# An antibody Fv against a Streptomyces DNA primase/helicase

## The starting interface

The target was a DNA primase/helicase from Streptomyces, possibly a single domain of it.

Target sequence: MGRFVSEVCALGPALRAEQTRLHAAYREWCRAEGVHPVSSRALAARIRETVGLASPKAMVLSRQRTYYPGIGLPAAGEAA

Starting Fv: VH: QVQLQQWGAGLLKPSETLSLTCGVYGESIRYNTLSWVRQPPGKRLEWIGEIKGGGSTNYHPSLKSRVTISLDMSKNQFSLNLTSVTAADTAVYFCAREESYTGMALSPWGQGTLVTVSS VL: DIQMTQSPSFVSASVGDRVTITCRASQGVGNLLAWYQQKPGKAPKLVIYAAKYLHSGVPSRFSGSGSGTEFTLTISSLQPEDFATYYCQHDLTIISFGQGTKLEIK

Predicted structure:
């Protein structure tokens, strides 16, 4: 459930992740781990809950892109 | 590490089309957000636009009518076309990538290409 | 459109000096503010993101502060390699850069 967030993502006020990129990373993580992915709608709701957003309208819009605030998607090693 | 290298013709006549290509090495562009930025001699940096791996684009409003940014997934490259150039388009052109860890700011950048439009 | 205005336009300083550069946005940009260093003939290099966090590999003598409309970049003890032009950048609406601050050796 929260394994994708705990294993792949970082939480912090200085971070954001573009929505479609985060969802694609989640699907790739599920494939690699042999986990059946939840729907994009369900994933979005879980990510918003994790970062404390009250509604979809609290997503960050920048350059016509939609971002989850408070979560980052490091490269494969997160240290890179 | 991820590197960007860029190429294209650097000397144009007015009304021609500027065409530059940037190769991304060390990772797939599939999940990147990729930008073109230019810098006229002695002036500030000007963002031209961006494309993400799904092909969705976002352009600076002042250039939107003349700009096309495209992907080539098979070559792991993206390109800039700017039509109907004038002397005002003379600048160093850079490709750059949205920093992937933070989702903010641009890193790394290509080496830059000076494009001169003759008067 | 959000204008980014830097001050001063030029700084003349010596190795070892402490230098502060200011960036002002015409509207609040939250913490969506980055700082870049650019040397002649080179591409910009990212120094600070999200107003105050160092990009990987940037020396700790660099620091950033501010939020909303006013931001600063500080170099606590200048080194010879720090002489360059510095740009602030926001990406709230589009990506837009300040006009730059040139840091020159005295």
């Amino acid at each position: 459930m929260g394994r994708f967030v705990s294993e792949v993502c970082a939480l912090g006020p200085a971070l954001r992740a573009e929505q479609t990129r985060l969802h694609a990373a989640y699907r790739e993580w599920c494939r690699a781990e042999g986990v059946h992915p939840v729907s994009s709608r369900a994933l979005a709701a879980r990510i918003r809950e994790t970062v404390g957003l009250a509604s979809p309208k609290a997503m960050v819009l920048s350059r016509q892109r939609t971002y989850y605030p408070g979560i980052g998607l490091p490269a494969a090693g997160e240290a890179a | 590490q991820v590197q960007l290298q860029q190429w294209g013709a650097g000397l144009l006549k007015p009304s021609e089309t500027l065409s530059l290509t940037c190769g991304v090495y060390g990772e797939s562009i599939r999940y990147n957000t990729l930008s073109w930025v230019r810098q006229p001699p002695g002036k500030r940096l000007e963002w031209i636009g961006e494309i993400k791996g799904g092909g969705s684009t976002n352009y600076h409003p002042s250039l939107k009518s003349r700009v096309t940014i495209s992907l080539d997934m098979s070559k792991n490259q993206f390109s800039l076309n700017l039509t109907s150039v004038t002397a005002a388009d003379t600048a160093v052109y850079f490709c750059a990538r949205e920093e992937s860890y933070t989702g903010m700011a641009l890193s790394p950048w290509g080496q830059g290409t000076l494009v001169t439009v003759s008067s | 459109d959000i204008q980014m205005t830097q001050s001063p336009s030029f700084v003349s300083a010596s190795v070892g000096d402490r230098v502060t550069i200011t960036c002002r946005a015409s509207q609040g940009v939250g913490n969506l503010l980055a700082w870049y260093q650019q040397k002649p003939g080179k591409a910009p290099k990212l120094v600070i993101y999200a107003a105050k966090y160092l990009h990987s590999g940037v020396p700790s003598r660099f620091s950033g502060s501010g939020s909303g409309t006013e931001f600063t970049l500080t170099i606590s003890s200048l080194q010879p390699e720090d002489f360059a032009t510095y740009y602030c950048q926001h990406d709230l609406t589009i990506i837009s850069f300040g006009q730059g601050t040139k840091l020159e050796i005295k």

All structures and binding outcomes here were computed, not measured. Numbering runs sequentially along each chain. Binder residues are marked VH or VL, and all others belong to the target.

The starting Fv sat across target Arg16, Arg63 and Arg65. VH Glu50 formed salt bridges with Arg63 and Arg65, VH Glu98 with Arg63, and VL Asp91 with Arg16 and Arg63. CDR-H3 hydrogen-bonded to Arg16 through its backbone and laid VH Tyr101 against Leu15 and Pro74. VH Tyr31 rested on the helix at Ala24 and Glu28, while VL Tyr49 and Tyr53 covered Ala14.

Each design was built on, and compared with, the best one so far, called the parent.

## CDR-H2 and target Arg65

Design 1 combined VH K52N with VL L92K, and predicted binding was far stronger. VH Lys52 had paired with Glu18 and hydrogen-bonded to Thr20, but its positive charge lay close to Arg65. Asparagine kept only the packing on Arg65. In CDR-L3, VL Lys92 made a backbone-to-backbone hydrogen bond with Arg63, which the leucine had only grazed. Relief of repulsion and the new bond may each have helped, and both substitutions were carried forward.

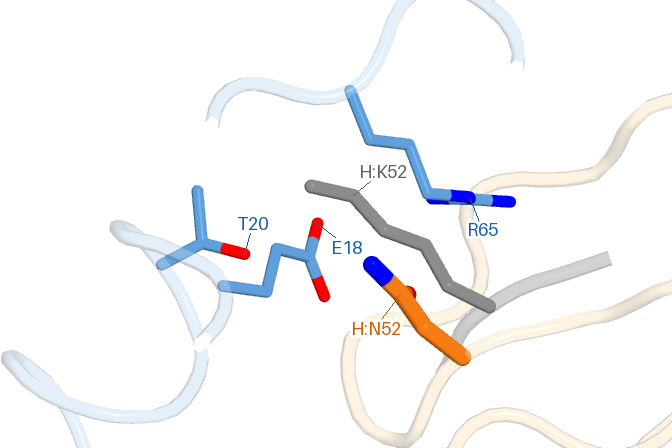
VH K52N near target Glu18, Thr20 and Arg65, with the old side chain gray, the new one orange and target residues blue. These views use one predicted model apiece and draw its polar contacts as dashes; some don't hold up in repeat predictions, and the text doesn't count them.

Design 2, with VH N52D and VH E99Y, came out level in the prediction. VH Asp52 added a salt bridge to Arg65, and VH Tyr99 only brushed Glu78. However, VH Ser56 lost a hydrogen bond to Arg65 and VH Glu98 lost a salt bridge to Arg16, so gains and losses may have cancelled. The parent stayed.

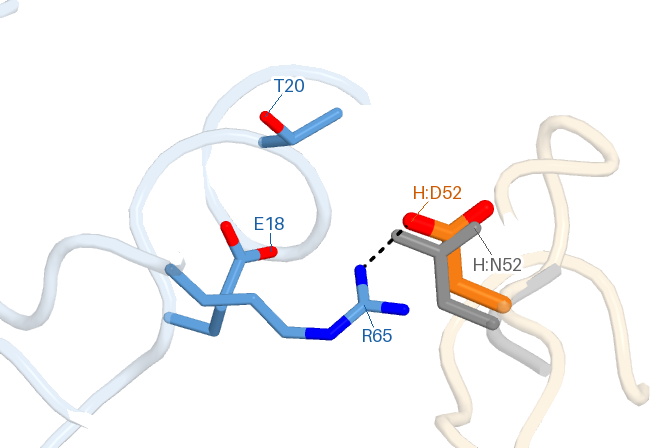
VH N52D with target Glu18, Thr20 and Arg65.

VH E50I, S56G and S100R put design 3 far behind in the prediction, and it was dropped. It could not be docked with confidence, so its contacts are unknown. The substitutions removed the acid bridging Arg63 and Arg65, took away a hydroxyl bonded to Arg65, and placed an arginine near Arg21. Any of these could have been costly on so basic a surface.

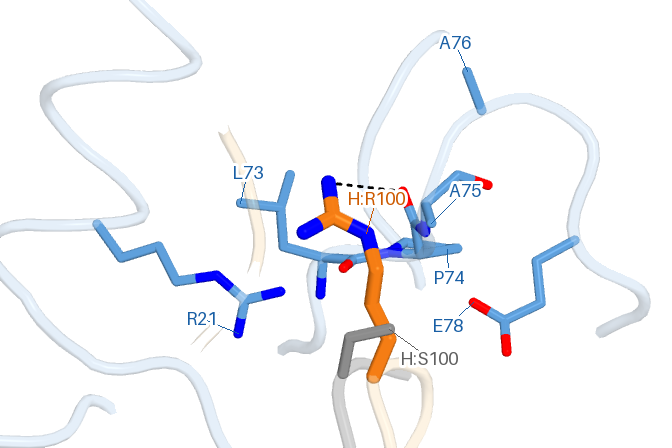
VH S100R with target Arg21, Leu73, Pro74, Ala75, Ala76 and Glu78.

## CDR-H3, the light chain and target Arg16

Design 4 carried VH M104S and VL D91E and came out ahead in the prediction. VH Met104 had lain against Leu15 and Arg16, whereas serine hydrogen-bonded to Arg16, plausibly a better match for a charged neighbor. VL Glu91 kept the salt bridges to Arg16 and Arg63 and its backbone bond to Ser62. VL Leu32 settled against Ser62, though VH Glu98 lost its bridge to Arg16. This design became the parent.

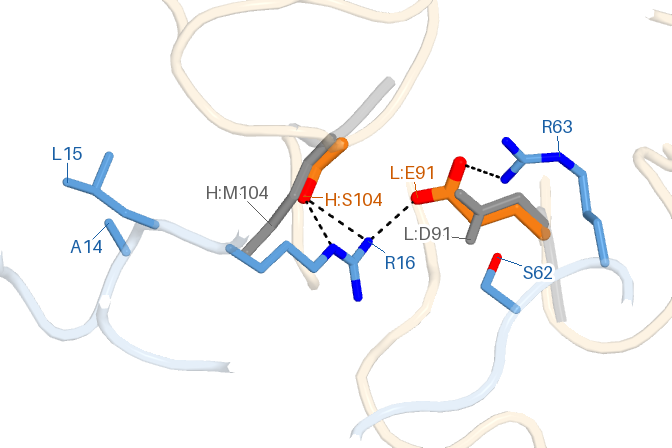
VL D91E and VH M104S with target Ala14, Leu15, Arg16, Ser62 and Arg63.

Predicted binding was weaker for design 5, which had VL Y49F, Y53D and I94V. VL Phe49 still covered Ala14, but VL Asp53 hardly reached it, and position 94 remained at the fringe of Arg63. The VH Ser104 bond to Arg16 also disappeared. A short, charged side chain is probably a poor replacement for a ring lying over a methyl group. None of the substitutions was kept.

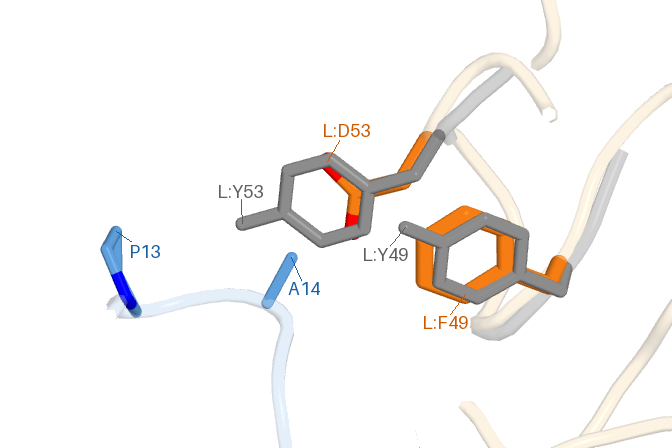
VL Y53D and Y49F with target Pro13 and Ala14.

With VH N52Y and VL E91Q, design 6 fell behind the parent in the prediction and was set aside. VL Gln91 kept the backbone bond to Ser62 but, being neutral, could not form salt bridges with Arg16 and Arg63. VH Tyr52 still leaned on Arg65, yet that arginine lost its bridge to VH Glu50 and its bond to the VH Ser56 backbone. Lost charge and crowding by the ring were both plausible causes.

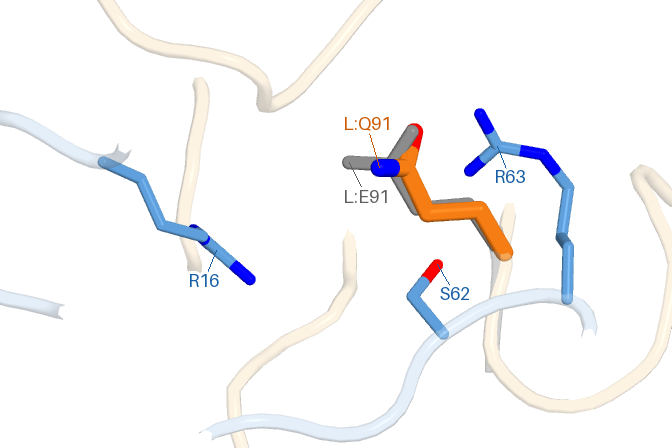
VL E91Q with target Arg16, Ser62 and Arg63.

Design 7 brought in VH E27D, VH S100I and VL I95L, and predicted binding weakened. The shorter VH Asp27 no longer reached Ala75, VH Ile100 only skimmed Leu73, and VL Leu95 sat on Arg63 as isoleucine had. VL Leu32 came away from Ser62. These small shifts did not clearly explain the result, and the parent was retained.

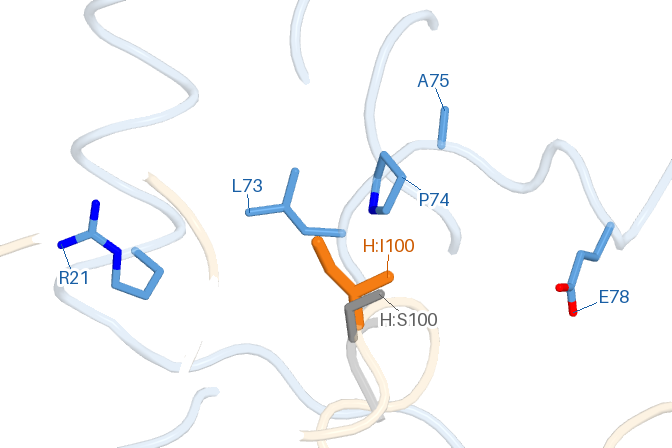
VH S100I with target Arg21, Leu73, Pro74, Ala75 and Glu78.

VL E91W and I94W gave design 8 much weaker predicted binding. VL Trp91 packed on Arg63 and kept the backbone bond to Ser62, but the salt bridges to Arg16 and Arg63 were gone. VL Trp94 made little contact despite its size. Together with design 6, this suggested that the arginines favor a carboxylate at VL 91. Neither tryptophan was kept.

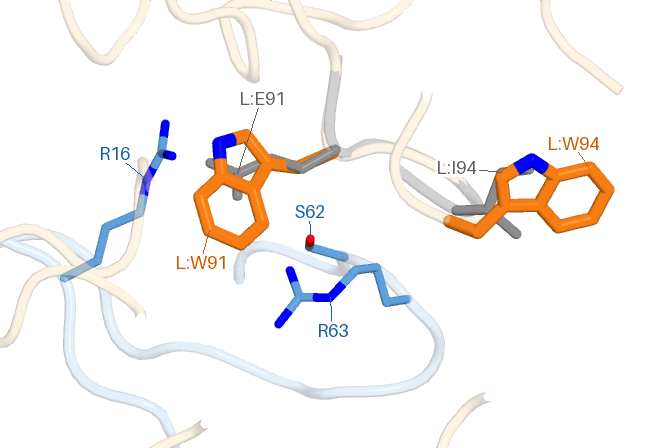
VL E91W and I94W with target Arg16, Ser62 and Arg63.

## Around the Ser62–Arg65 turn and the Arg21 helix

Design 9 paired VH N58K with VL Y49F and left predicted binding about the same. VH Asn58 had hydrogen-bonded to the Arg63 backbone, while lysine bonded to Gln64 and lay along Arg65, apparently an even trade. VL Phe49 again covered Ala14, which made it an unlikely cause of the decline in design 5. The parent stood.

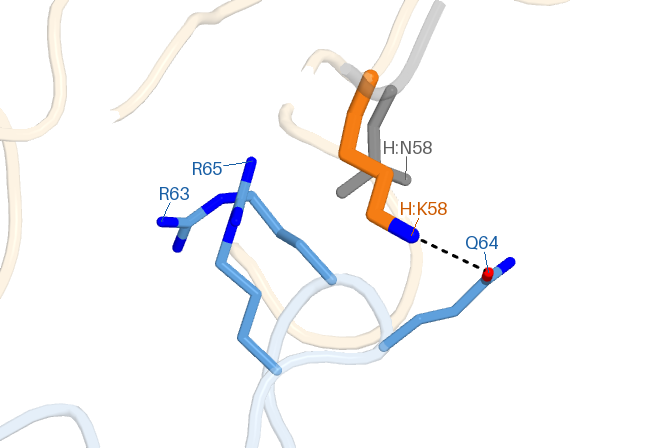
VH N58K with target Arg63, Gln64 and Arg65.

For design 10, VH G103E and VL L32T, the prediction was also a tie. VH Glu103 kept the glycine's backbone bond to Arg16 and added a salt bridge to Arg21, a bond to the Glu18 backbone, and packing that extended to Ala17 and Tyr67. In exchange, VH Glu98 left Tyr67, VH Thr102 lost its backbone pairing with Arg16, and VL Thr32 gave up the packing on Ser62. The new contacts seemed to displace existing ones, and the design was not adopted.

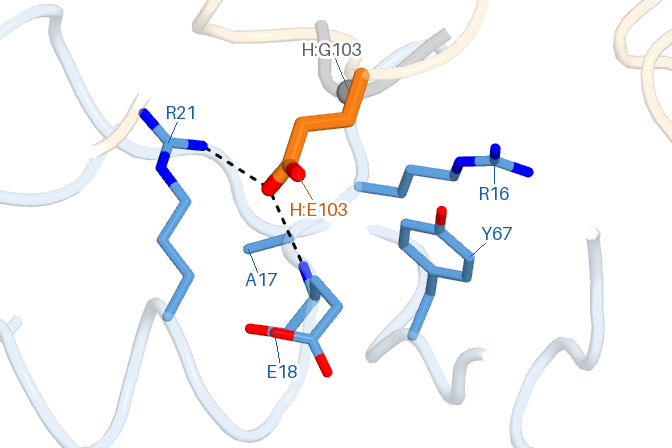
VH G103E with target Arg16, Ala17, Glu18, Arg21 and Tyr67.

Design 11, bearing VH N58K, VL L32K and VL I94L, came out far behind in the prediction and was discarded. VH Lys58 lay on Arg65, this time without bonding to Gln64. VL Lys32 left Ser62 and only grazed Val60 and Leu61, while VL Leu94 stayed peripheral. Since N58K had been tolerated in design 9, suspicion fell mainly on the added positive charge at VL 32, near Arg16, though it was not isolated.

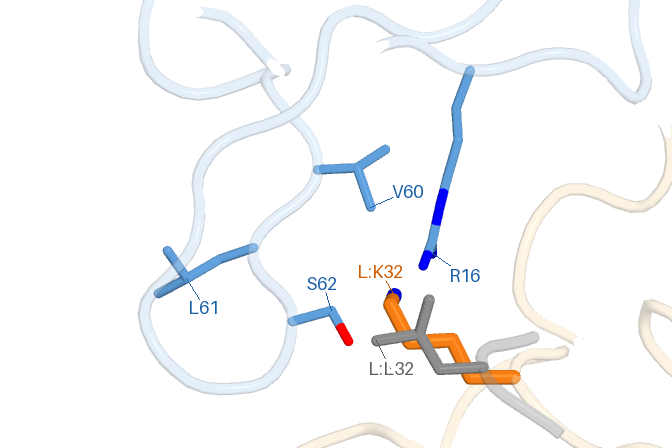
VL L32K with target Arg16, Val60, Leu61 and Ser62.

Predicted binding dropped sharply in design 12, which contained VH Y31M and VL I94P. VH Met31 kept a backbone bond to Arg21 but lost the ring's packing on Ala24 and Ala25. VL Pro94 made no lasting contact and may have reshaped CDR-L3: VL Lys92 lost its backbone bond to Arg63, while VL Glu91 and Thr93 found new bonds to the target backbone. Either substitution could have been responsible, and both were dropped.

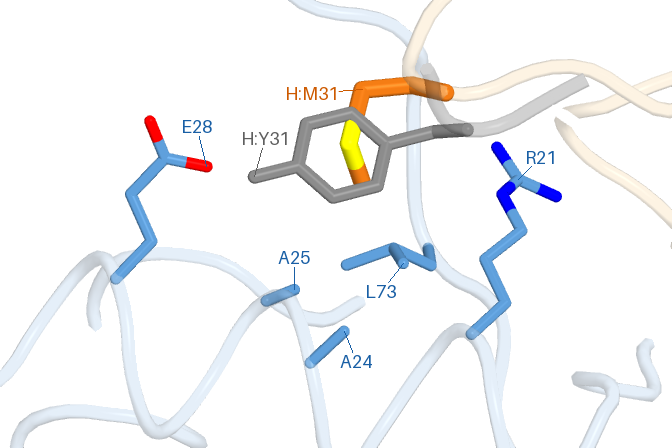
VH Y31M with target Arg21, Ala24, Ala25, Glu28 and Leu73.

Design 13 introduced VL H55Y and E91D, with no clear change in predicted binding. VL 55 had no stable target contact as either residue, and VL Asp91 bridged Arg16 and Arg63 as glutamate had. Charge therefore seemed to matter more than length at VL 91, which hinted that design 4 owed more to VH M104S. The parent was unchanged.

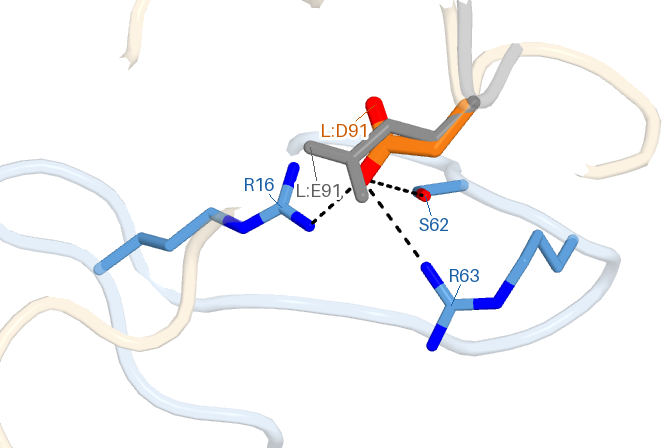
VL E91D with target Arg16, Ser62 and Arg63.

## CDR-H2 and the tip of CDR-H3

VH N52K and S104K left design 14 far behind in the prediction, and it was not kept. No reliable bound structure emerged. In the parent, VH Asn52 had rested on Arg65 and VH Ser104 had bonded to Arg16, so each lysine probably faced a like charge.

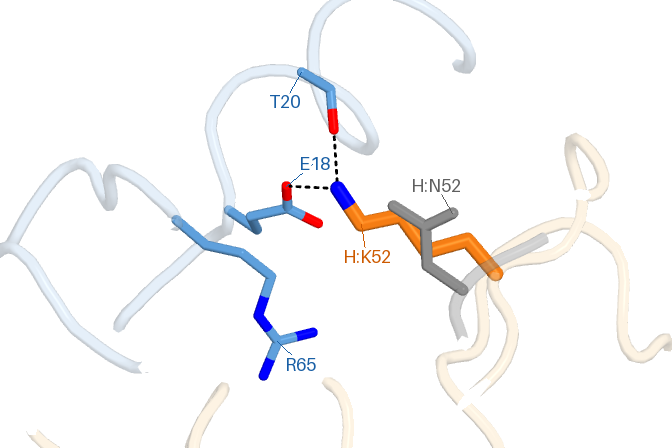
VH N52K with target Glu18, Thr20 and Arg65.

Design 15 had VH S56L and T57Q, and its predicted binding was weaker. VH Ser56 had held Arg65 through side-chain and backbone hydrogen bonds, but leucine merely packed against it. VH Gln57 lost the threonine's faint contact, and VH Asn52 slipped off Arg65. This site appeared to prefer a small polar side chain, and the parent remained.

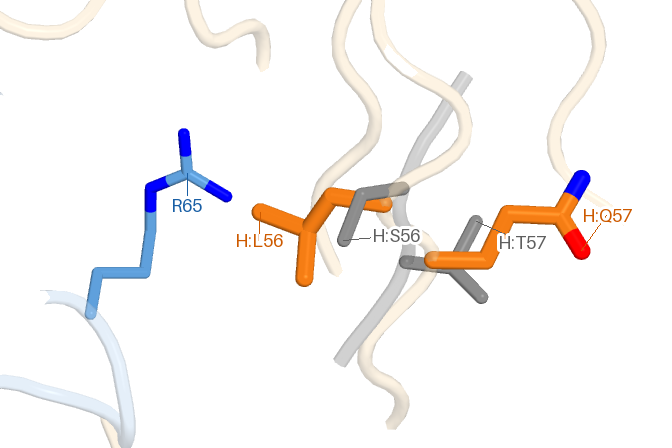
VH S56L and T57Q with target Arg65.

Design 16 combined VH N52Q, G55T and Y101F and came out ahead in the prediction. The longer VH Gln52 hydrogen-bonded to Glu18 and Arg65, as a neutral amide that both donates and accepts can do. VH Thr55 made no persistent contact, and VH Phe101 packed on Ala10, Leu15 and Pro74 as tyrosine had. The glutamine offered the clearest explanation, although it was not tested alone. All three substitutions passed into the new parent.

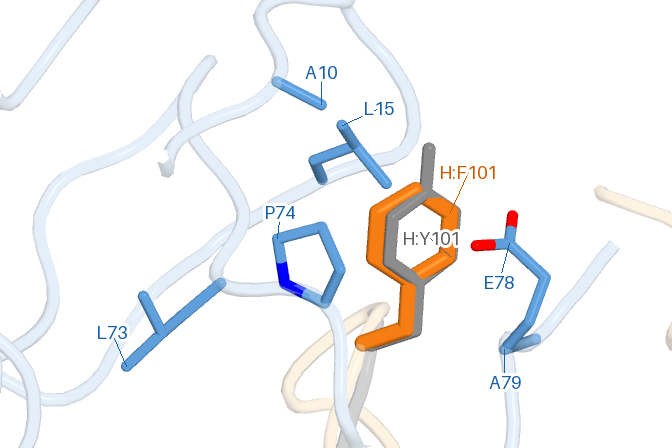
VH Y101F with target Ala10, Leu15, Leu73, Pro74, Glu78 and Ala79.

In design 17, VH F101A and VL L32V made predicted binding much weaker. VH Ala101 touched Pro74 but no longer reached Ala10 or Leu15. VL Val32 lost the packing on Ser62, and VH Ser104 lost its bond to Arg16. A smaller residue at VL 32 had been tolerated in design 10, so uncovering the hydrophobic patch was the likelier cause. The parent was kept.

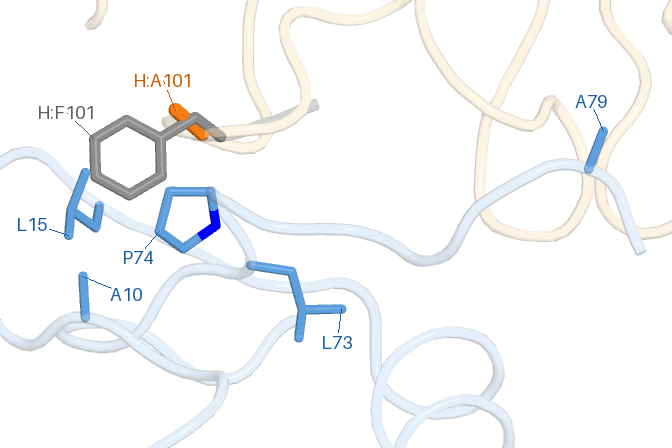
VH F101A with target Ala10, Leu15, Leu73, Pro74 and Ala79.

## What this target wants from a binder

Design 16 was the best overall, with a confidently modelled interface and far stronger predicted binding than the starting Fv. It differed from the start by VH K52Q, G55T, Y101F and M104S, and VL D91E and L92K.

Its sequence: VH: QVQLQQWGAGLLKPSETLSLTCGVYGESIRYNTLSWVRQPPGKRLEWIGEIQGGTSTNYHPSLKSRVTISLDMSKNQFSLNLTSVTAADTAVYFCAREESFTGSALSPWGQGTLVTVSS VL: DIQMTQSPSFVSASVGDRVTITCRASQGVGNLLAWYQQKPGKAPKLVIYAAKYLHSGVPSRFSGSGSGTEFTLTISSLQPEDFATYYCQHEKTIISFGQGTKLEIK

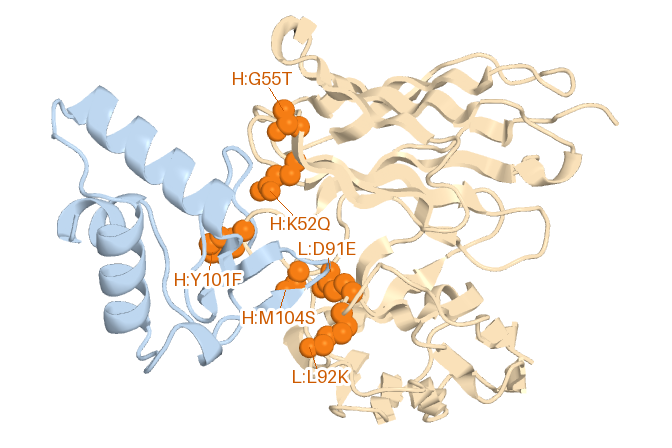
The whole complex, with the target pale blue, the binder pale orange and side chains that differ from the start as orange spheres.

The predictions favored acids and neutral hydrogen-bonding groups around target Arg16, Arg63 and Arg65. That meant glutamate or aspartate at VL 91, the glutamates retained at VH 50 and 98, an amide at VH 52, and serines at VH 56 and 104. Backbone bonds from VH 102 and 103 to Arg16, and from VL 92 to Arg63, completed this polar core. Around it, they favored aromatic rings on the nonpolar spots: VH 101 on Ala10, Leu15 and Pro74, VH 31 on the helix at Ala24, and VL 49 and 53 on Ala14.

The predictions disfavored designs that put lysine at VH 52, VH 104 or VL 32, removed the charge at VH 50 or VL 91, or replaced those rings with nonaromatic side chains. Every design that altered VL Ile94 also fell behind, though its contact was slight. Extra salt bridges brought no predicted gain when existing bonds were lost alongside them. Because substitutions were always made in groups, these preferences for single positions remain inferences.